# Side-chain edits at the interface of a nanobody and an IPExxxVDY family protein

Target sequence: MNNYKIFCLDNSELAQYEAYSKGYRSDIYVLLNGEYYHLYFYNIIRLRQDFDCEFKDYGYFSVEPNLILVKEVKLDFIEKTVQMLISDSYFDRIRPVQIPSHHVEQLQDLI

Starting nanobody (VHH) sequence: DVQLVESGGGLVQPGGSLRLSCAASESVFGPYDMAWYRQGPGEQRELVAVIGYPRSRDYADSVKGRFTISRDNAKNMVYLLMSNLRPEDTAVYYCNRKRGEPWGQGTQVTVSS

This is the structural model for those sequences.
């Protein structure tokens, strides 16, 4: 059993609604085995929009291992997805991030 | 506490362009969604543009196609390129983390003939 916690920078109802509505949020951090991992979540509609914009402007869209595609960018989907990623040892394949101490103080429990 | 300093404002004629800059005091600025806001005299501060990681962007309808937000995480900089400026774009422009505080002094943009 892995001990883990999921954090965000803004757990307000407004932030939750905005993430769901626009299909994107980038403020998710997973603490696992003493390391922080940054994830950002897309739904497929928003990913297509951002691809189209990036392709028009730059000719490519950079796909990173910490980009996670979900059906809906909602807390329960995010939590379930993180649990499955841990179960699949996914975090062995991405680099942890360094978070300055004052940013750690700003992290909020996701749920 | 992250300190944010806005610059690049000025007086410009309608149809002109300006590039605003936002310098941050912290080197690990990249995970945050960063935003530009503006506030006209006697008005509430309004969201103009947001840039997320790595470059996911959102714009207010009033500025779509004319304004471009960008970021340089290595330099802890956020930019707002404003093109085809109109008198209604006149405001003090602020940068911040989305829904973050405190606010800086902002930079004045004035679009006038």
């Amino acid at each position: 059993m892995n001990n883990y916690k999921i954090f965000c920078l803004d757990n307000s109802e407004l932030a939750q609604y905005e993430a769901y509505s626009k299909g994107y949020r980038s403020d998710i951090y997973v603490l696992l085995n003493g390391e922080y991992y940054h994830l950002y979540f897309y739904n497929i509609i928003r990913l297509r929009q951002d691809f189209d914009c990036e392709f028009k402007d730059y000719g490519y869209f950079s796909v990173e291992p910490n980009l996670i595609l979900v059906k809906e960018v909602k807390l329960d989907f995010i939590e379930k997805t993180v649990q499955m990623l841990i179960s699949d040892s996914y975090f062995d394949r991405i680099r942890p991030v360094q978070i300055p101490s004052h940013h750690v103080e700003q992290l909020q429990d996701l749920i | 506490d992250v300190q944010l300093v806005e610059s690049g404002g000025g007086l410009v004629q309608p149809g002109g362009s300006l590039r605003l800059s936002c310098a941050a005091s912290e080197s690990v600025f990249g995970p945050y969604d960063m935003a530009w806001y503006r506030q006209g005299p006697g008005e509430q501060r309004e969201l103009v543009a947001v840039i997320g990681y790595p470059r996911s962007r959102d714009y207010a309808d009033s500025v779509k196609g004319r304004f471009t937000i960008s970021r340089d995480n290595a330099k802890n900089m956020v930019y707002l390129l404003m093109s085809n400026l109109r008198p209604e774009d006149t405001a003090v422009y602020y940068c911040n983390r989305k829904r973050g505080e405190p606010w800086g002094q902002g930079t004045q943009v004035t679009v006038s003939s």

The target was an IPExxxVDY family protein from *Sphingobacterium*, or possibly one domain of it. The site combined aromatic and aliphatic surfaces with many charged side chains, and all three of the binder's complementarity-determining regions (CDRs) reached it. CDR1 lay against target Leu9, Ser26, Tyr29 and His103. CDR2 extended from target Tyr24, His38 and Tyr40 to a helix bearing Arg46, Asp50, Glu54, Asp57 and Tyr58. The basic residues of CDR3 met target Asp10, Glu18 and Gln106.

Each variant was made from the incumbent, the best design up to that point, and compared with it. Every gain, loss and neutral result, like every structure, was a computational estimate rather than a measurement.

## 1. Binder Asp33 in CDR1

Asparagine in place of Asp33 gave a poorer predicted binder. The aspartate had formed a hydrogen bond with target Ser26. Asparagine has a similar size and can also form hydrogen bonds, so the missing negative charge may have mattered, although the variant could not be placed reliably on the target.

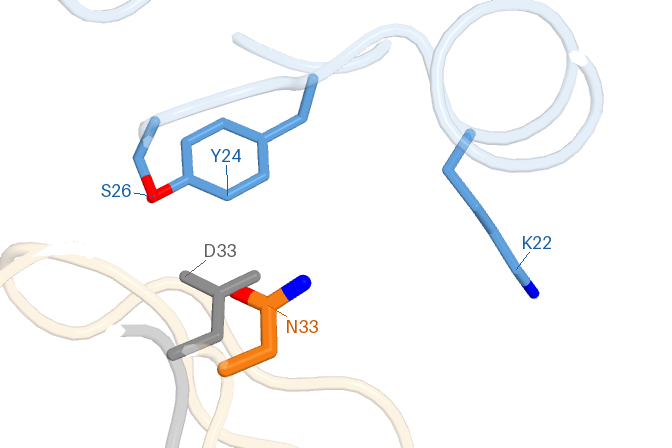
Asparagine in place of Asp33 near target Lys22, Tyr24 and Ser26, with the old side chain in gray, the new one in orange and target residues in blue. Only one of the repeated predictions is pictured each time, with dashes for its possible hydrogen bonds; only those that persist from model to model count as bonds in the text.

## 2. Binder Arg57 in CDR2

Tyrosine in place of Arg57 was predicted to destabilize the complex. The arginine had made salt bridges with target Glu54 and Asp57, while its backbone hydrogen-bonded to target Arg46. The variant's contacts were uncertain, but a neutral ring cannot form those ion pairs, which probably accounted for the loss.

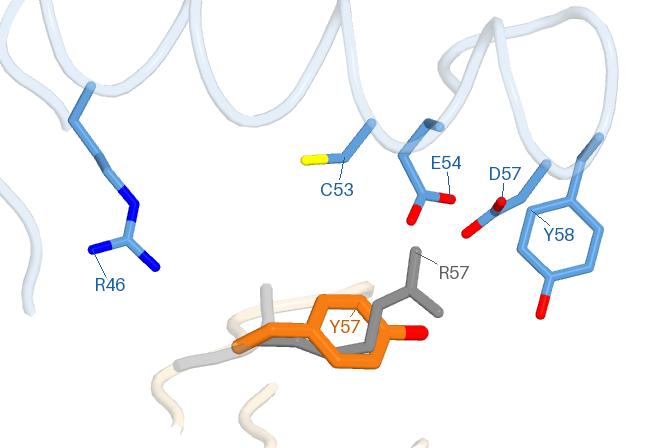
Tyrosine in place of Arg57, laid onto the earlier design's pose beside target Arg46, Glu54 and Asp57.

## 3. Binder Val28 in CDR1

With proline in place of Val28, predicted binding was essentially unchanged. Valine had only grazed target His103, and proline made no consistent contact. Elsewhere, binder Arg97 settled against target His103, and binder Arg99 exchanged its salt bridges to target Asp10 and Glu18 for contact with Leu9 and a hydrogen bond to the Gln106 backbone. These changes may have offset one another, and the starting design remained the incumbent.

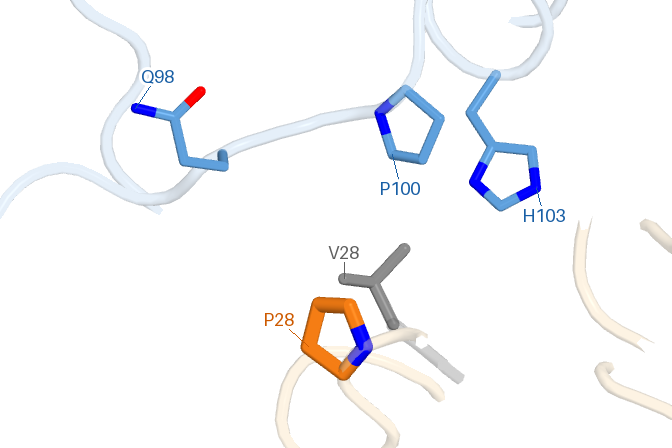
Proline in place of Val28, with target Gln98, Pro100 and His103.

## 4. Binder Arg55 in CDR2

Leucine in place of Arg55 came out behind in the prediction. The arginine had rested against target Glu54 and Tyr58 and formed a salt bridge with the glutamate. No dependable pose emerged, but the result suggested that a shorter, purely hydrophobic side chain could not replace this combination of reach and charge.

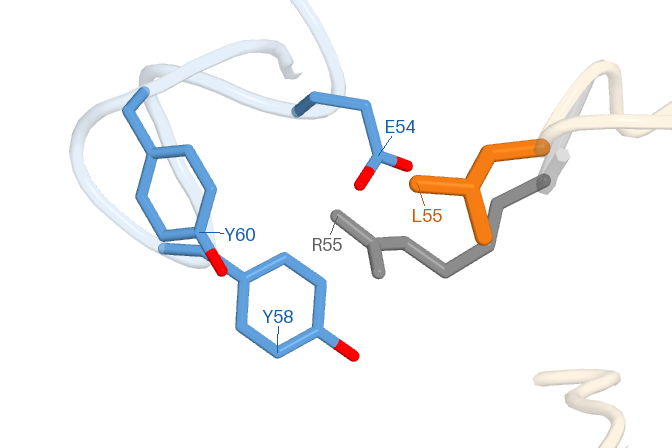
Leucine in place of Arg55, with target Glu54, Tyr58 and Tyr60.

## 5. Binder Ser56 in CDR2

Predicted binding was much weaker with leucine in place of Ser56. The serine had sat against target Tyr24 and hydrogen-bonded to Arg46 and Asp50, a role suited to a hydroxyl that can both donate and accept. Leucine lacks that group and may also have crowded the site, though its position was unresolved.

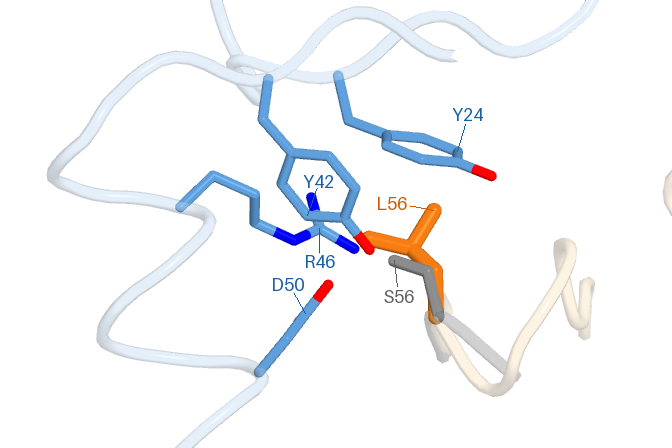
Leucine in place of Ser56, among target Tyr24, Tyr42, Arg46 and Asp50.

## 6. Binder Arg55 in CDR2

Glycine in place of Arg55 produced a far poorer predicted binder. Its arrangement on the target was unclear, but glycine has no side chain to pair with target Glu54 or cover Tyr58. The penalty exceeded that for leucine, perhaps because leucine retained some packing surface or because glycine loosened the loop.

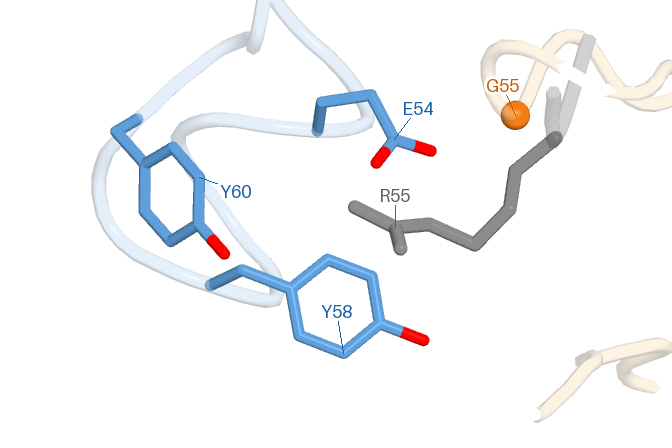
Glycine in place of Arg55, beside target Glu54, Tyr58 and Tyr60.

## 7. Binder Pro54 in CDR2

Glycine in place of Pro54 weakened predicted binding. The proline ring had lain against target Tyr40, and the variant yielded no trustworthy pose for comparison. Proline both offers a nonpolar surface and restricts the backbone, so lost packing, added flexibility or both could have contributed.

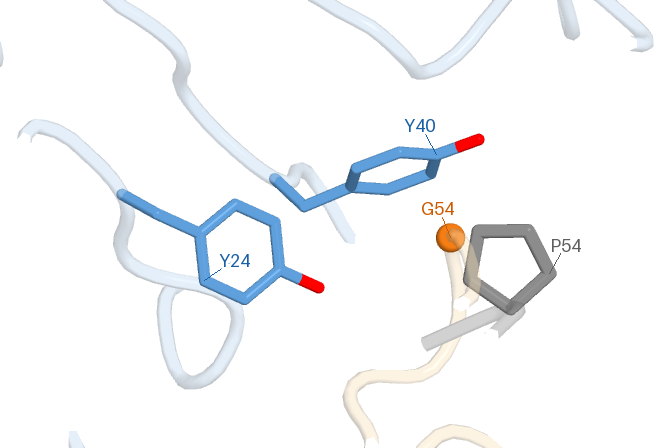
Glycine in place of Pro54, with target Tyr24 and Tyr40.

## 8. Binder Arg57 in CDR2

Glutamate in place of Arg57 was predicted to destabilize the complex severely. The edit reversed the charge that had paired with target Glu54 and Asp57. Although the new geometry was uncertain, repulsion from these carboxylates would explain why glutamate fared worse than neutral tyrosine.

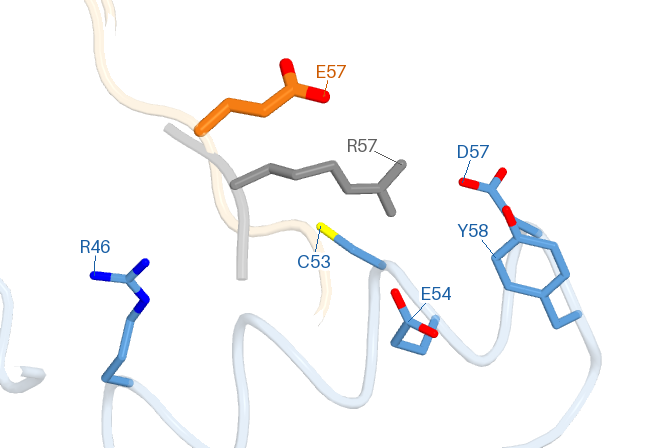
Glutamate in place of Arg57, near target Arg46, Glu54 and Asp57.

## 9. Binder Asp33 in CDR1

The variant with glycine in place of Asp33 fell behind in the prediction. It lacked the carboxylate that had bonded to target Ser26 and could not be positioned with confidence. Together with the asparagine result, this suggested a preference for an acidic side chain. The incumbent was still the starting design.

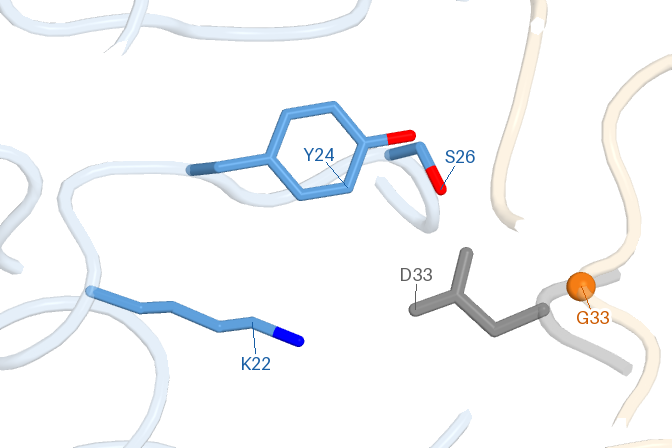
Glycine in place of Asp33, with target Lys22, Tyr24 and Ser26.

## 10. Binder Pro31 in CDR1

Glycine in place of Pro31 was predicted to stabilize the complex, and this variant became the incumbent. Proline had leaned on target Tyr29, whereas glycine made a backbone hydrogen bond to the same residue. Glycine has an amide hydrogen and a conformational freedom that proline lacks, and either could have helped the main chain engage the tyrosine.

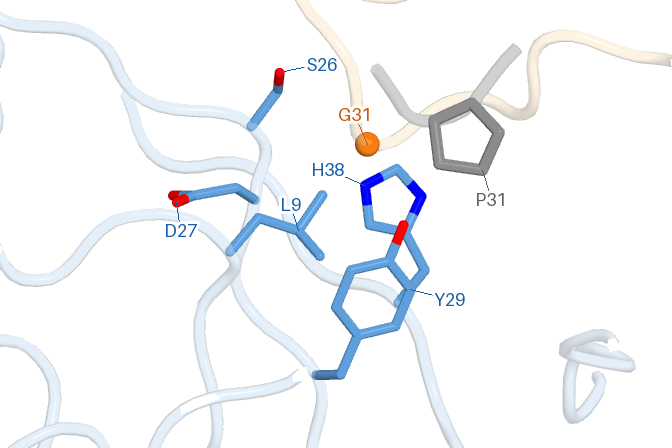
Glycine in place of Pro31, near target Ser26, Tyr29 and His38.

## 11. Binder Phe29 in CDR1

Methionine in place of Phe29 gave a better predicted binder and was carried forward with Gly31. Phenylalanine had contacted target Tyr29 and His103; methionine kept both and also reached Leu9, Ile99 and Gln106. Its flexible chain probably fitted this largely nonpolar patch more closely than a rigid ring. Binder Gly31 also gained a backbone hydrogen bond to target Ser26, while binder Tyr32 shifted its packing from target His103 to Gln106.

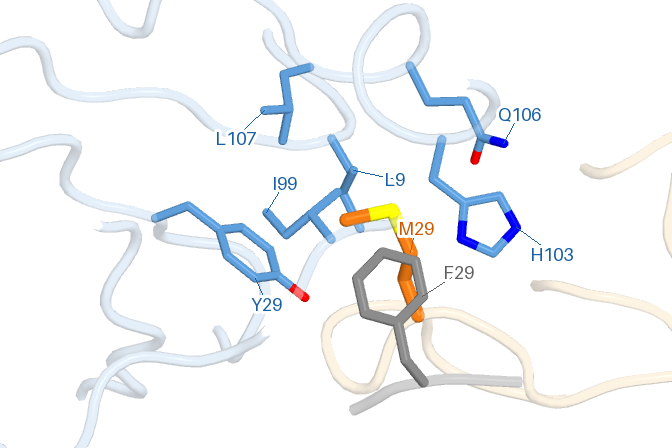
Methionine in place of Phe29, among target Leu9, Tyr29, Ile99, His103 and Gln106.

## 12. Binder Gly31 in CDR1

Proline in place of Gly31, a return to the starting residue, came out far behind in the prediction. Contact with target His38 replaced the backbone hydrogen bonds to Ser26 and Tyr29. Binder Tyr32 regained target His103, but binder Met29 lost target Leu9, Tyr29 and Ile99. The methionine's fit therefore appeared to depend on the loop shape that glycine allowed.

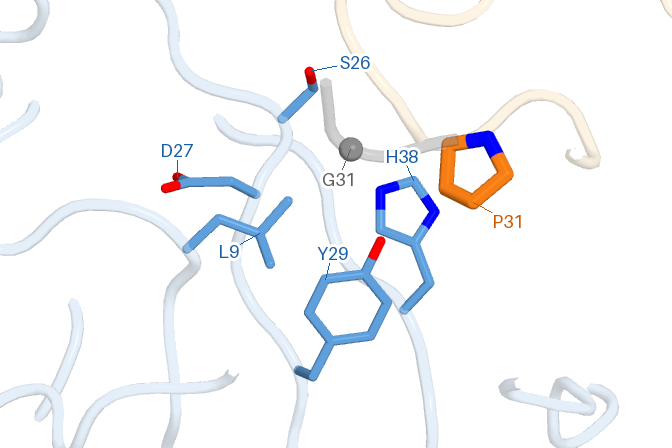
Proline in place of Gly31, near target Ser26, Tyr29 and His38.

## 13. Binder Gly30 in CDR1

Isoleucine in place of Gly30 made predicted binding much weaker. The glycine had only brushed target Ser26, Tyr29 and His38, and the variant had no reliable pose, so contacts alone did not explain the loss. A bulky, branched residue may have lacked room or distorted the loop.

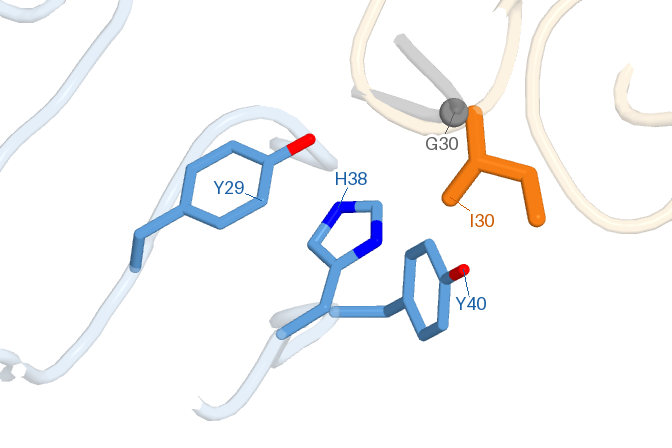
Isoleucine in place of Gly30, with target Tyr29, His38 and Tyr40.

## 14. Binder Gly31 in CDR1

With leucine in place of Gly31, the nanobody was a poorer predicted binder. Leucine kept the backbone hydrogen bond to target Tyr29 and reached Val97, but lost the bond to Ser26. Binder Tyr32 and Arg99 gained contacts with target His103 and Asp10, respectively. As with proline, however, binder Met29 parted from target Leu9, Tyr29 and Ile99, which seemed to outweigh those gains.

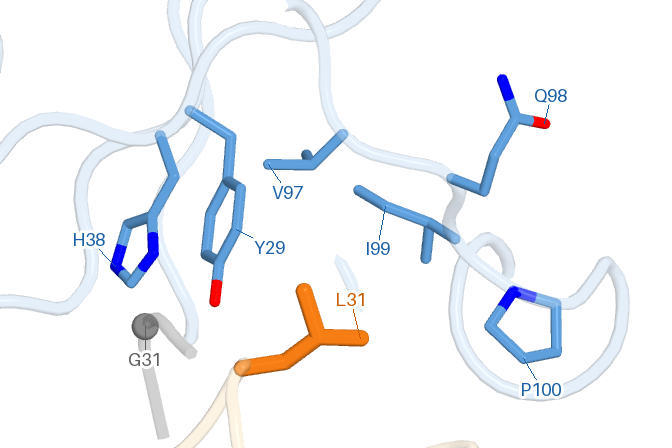
Leucine in place of Gly31 near target Tyr29, His38 and Val97, with the old binder laid onto the new pose.

## 15. Binder Asp33 in CDR1

Glutamate in place of Asp33 was predicted to stabilize the complex greatly, and it joined Met29 and Gly31 in the incumbent. By this stage the aspartate had been forming a salt bridge with target Lys22. Glutamate preserved it, despite approaching the like-charged target Glu18. Binder Tyr53 gained a hydrogen bond to target Glu64, and binder Arg99 gained packing against target Leu14 and Ala15. The local contacts did not explain so large a gain, but the extra methylene may have maintained the ion pair while letting the other loops seat better.

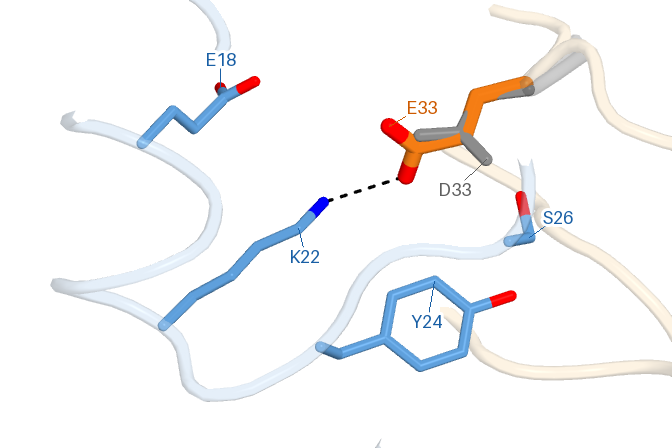
Glutamate in place of Asp33, with target Glu18, Lys22, Tyr24 and Ser26.

## 16. Binder Arg57 in CDR2

Phenylalanine in place of Arg57 left the variant far behind in the prediction. The backbone hydrogen bond to target Arg46 survived, but the salt bridges to Glu54 and Asp57 disappeared, as did the bond between binder Tyr53 and target Glu64. Like the tyrosine and glutamate variants, this one pointed to a need for positive charge beside the helix's acidic residues.

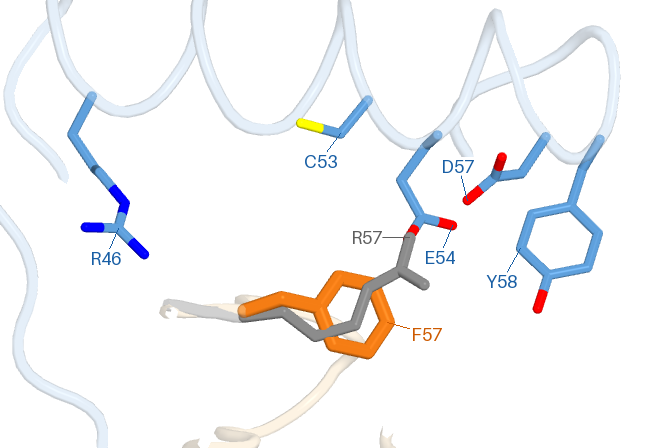
Phenylalanine in place of Arg57, beside target Arg46, Glu54 and Asp57.

## 17. Binder Asp58 in CDR2

Asparagine in place of Asp58 sharply weakened predicted binding. The aspartate had formed salt bridges with target Lys22 and Arg46, whereas the amide made only a hydrogen bond to Arg46. Because the two side chains are nearly the same shape, the lost charge was the likeliest cause.

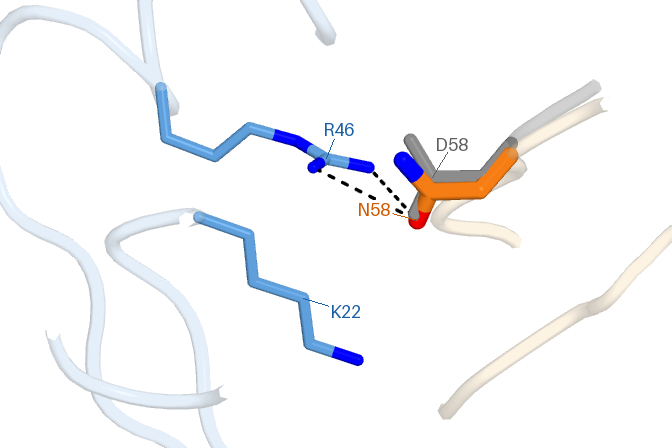
Asparagine in place of Asp58, with target Lys22 and Arg46.

## 18. Binder Pro54 in CDR2

Arginine in place of Pro54 was predicted to destabilize the complex. It maintained contact with target Tyr40 and added packing and a salt bridge with Glu64. Elsewhere, however, binder Met29 lost target Gln106 and binder Arg99 lost target Ala15. Since glycine had also been unfavorable here, proline's backbone restraint may have been worth more than a new ion pair.

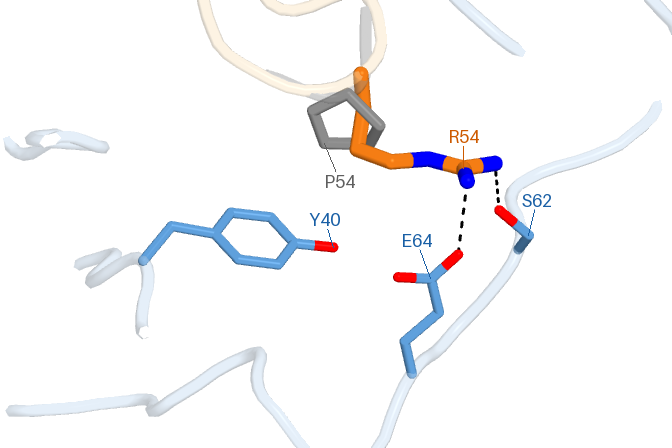
Arginine in place of Pro54, with target Tyr40, Ser62 and Glu64.

## 19. Binder Met29 in CDR1

Arginine in place of Met29 gave a much poorer predicted binder. Methionine had nestled among target Leu9, Tyr29, Ile99, His103 and Gln106, but arginine found no stable partner, probably because burying its charge there would be costly. Binder Arg97 gained a hydrogen bond to target Gln106, while binder Tyr53 and Arg99 lost their respective contacts with target Glu64 and Leu14.

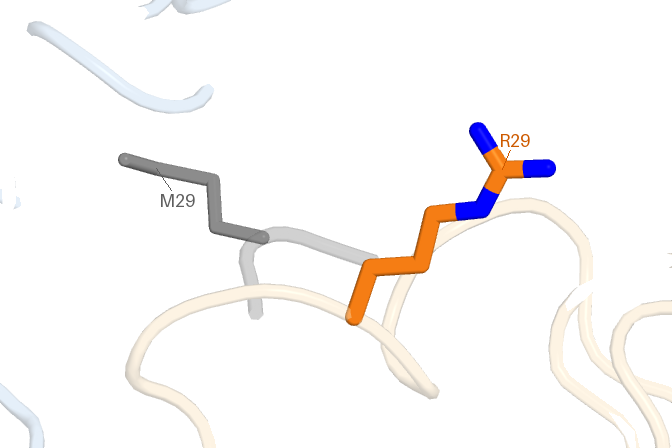
Arginine in place of Met29, with the old binder laid onto the new pose and no target residue near enough to be drawn.

## The resulting design and the target's preferences

The best design was variant 15, with methionine in place of Phe29, glycine in place of Pro31 and glutamate in place of Asp33. Its predicted binding was far stronger than that of the starting nanobody, and its interface was modelled with confidence.

Final nanobody sequence: DVQLVESGGGLVQPGGSLRLSCAASESVMGGYEMAWYRQGPGEQRELVAVIGYPRSRDYADSVKGRFTISRDNAKNMVYLLMSNLRPEDTAVYYCNRKRGEPWGQGTQVTVSS

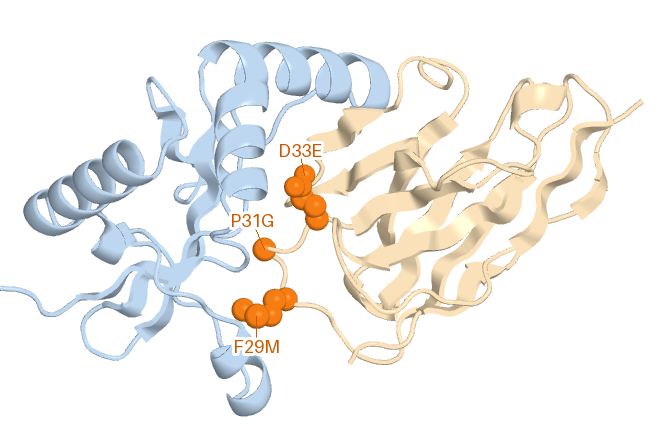
The whole final complex, with the target in pale blue, the binder in pale orange and the side chains that differ from the start as orange spheres.

In CDR1, the predictions favored flexible, nonpolar methionine at binder position 29, facing the patch around target Leu9, Tyr29 and Ile99. They preferred glycine at 30 and 31, the latter bonding through its backbone to target Ser26 and Tyr29. Position 33 was best served by an acid, particularly glutamate, paired with target Lys22.

In CDR2, the predictions favored complementary charges: arginines at binder positions 55 and 57 against the helix carrying target Glu54 and Asp57, and aspartate at 58 against target Lys22 and Arg46. They also preferred rigid proline at 54 and small, hydrogen-bonding serine at 56. Binder Glu26, Tyr32, Tyr53, Lys98 and Arg99 completed the modelled interface, but alternatives to them were not tested.

The predictions argued against neutralizing or reversing the paired charges, placing a charge at position 29, adding bulk at 30, 31 or 56, and replacing the proline at 54. A new local contact was not enough to strengthen predicted binding when packing was lost elsewhere, especially around binder Met29.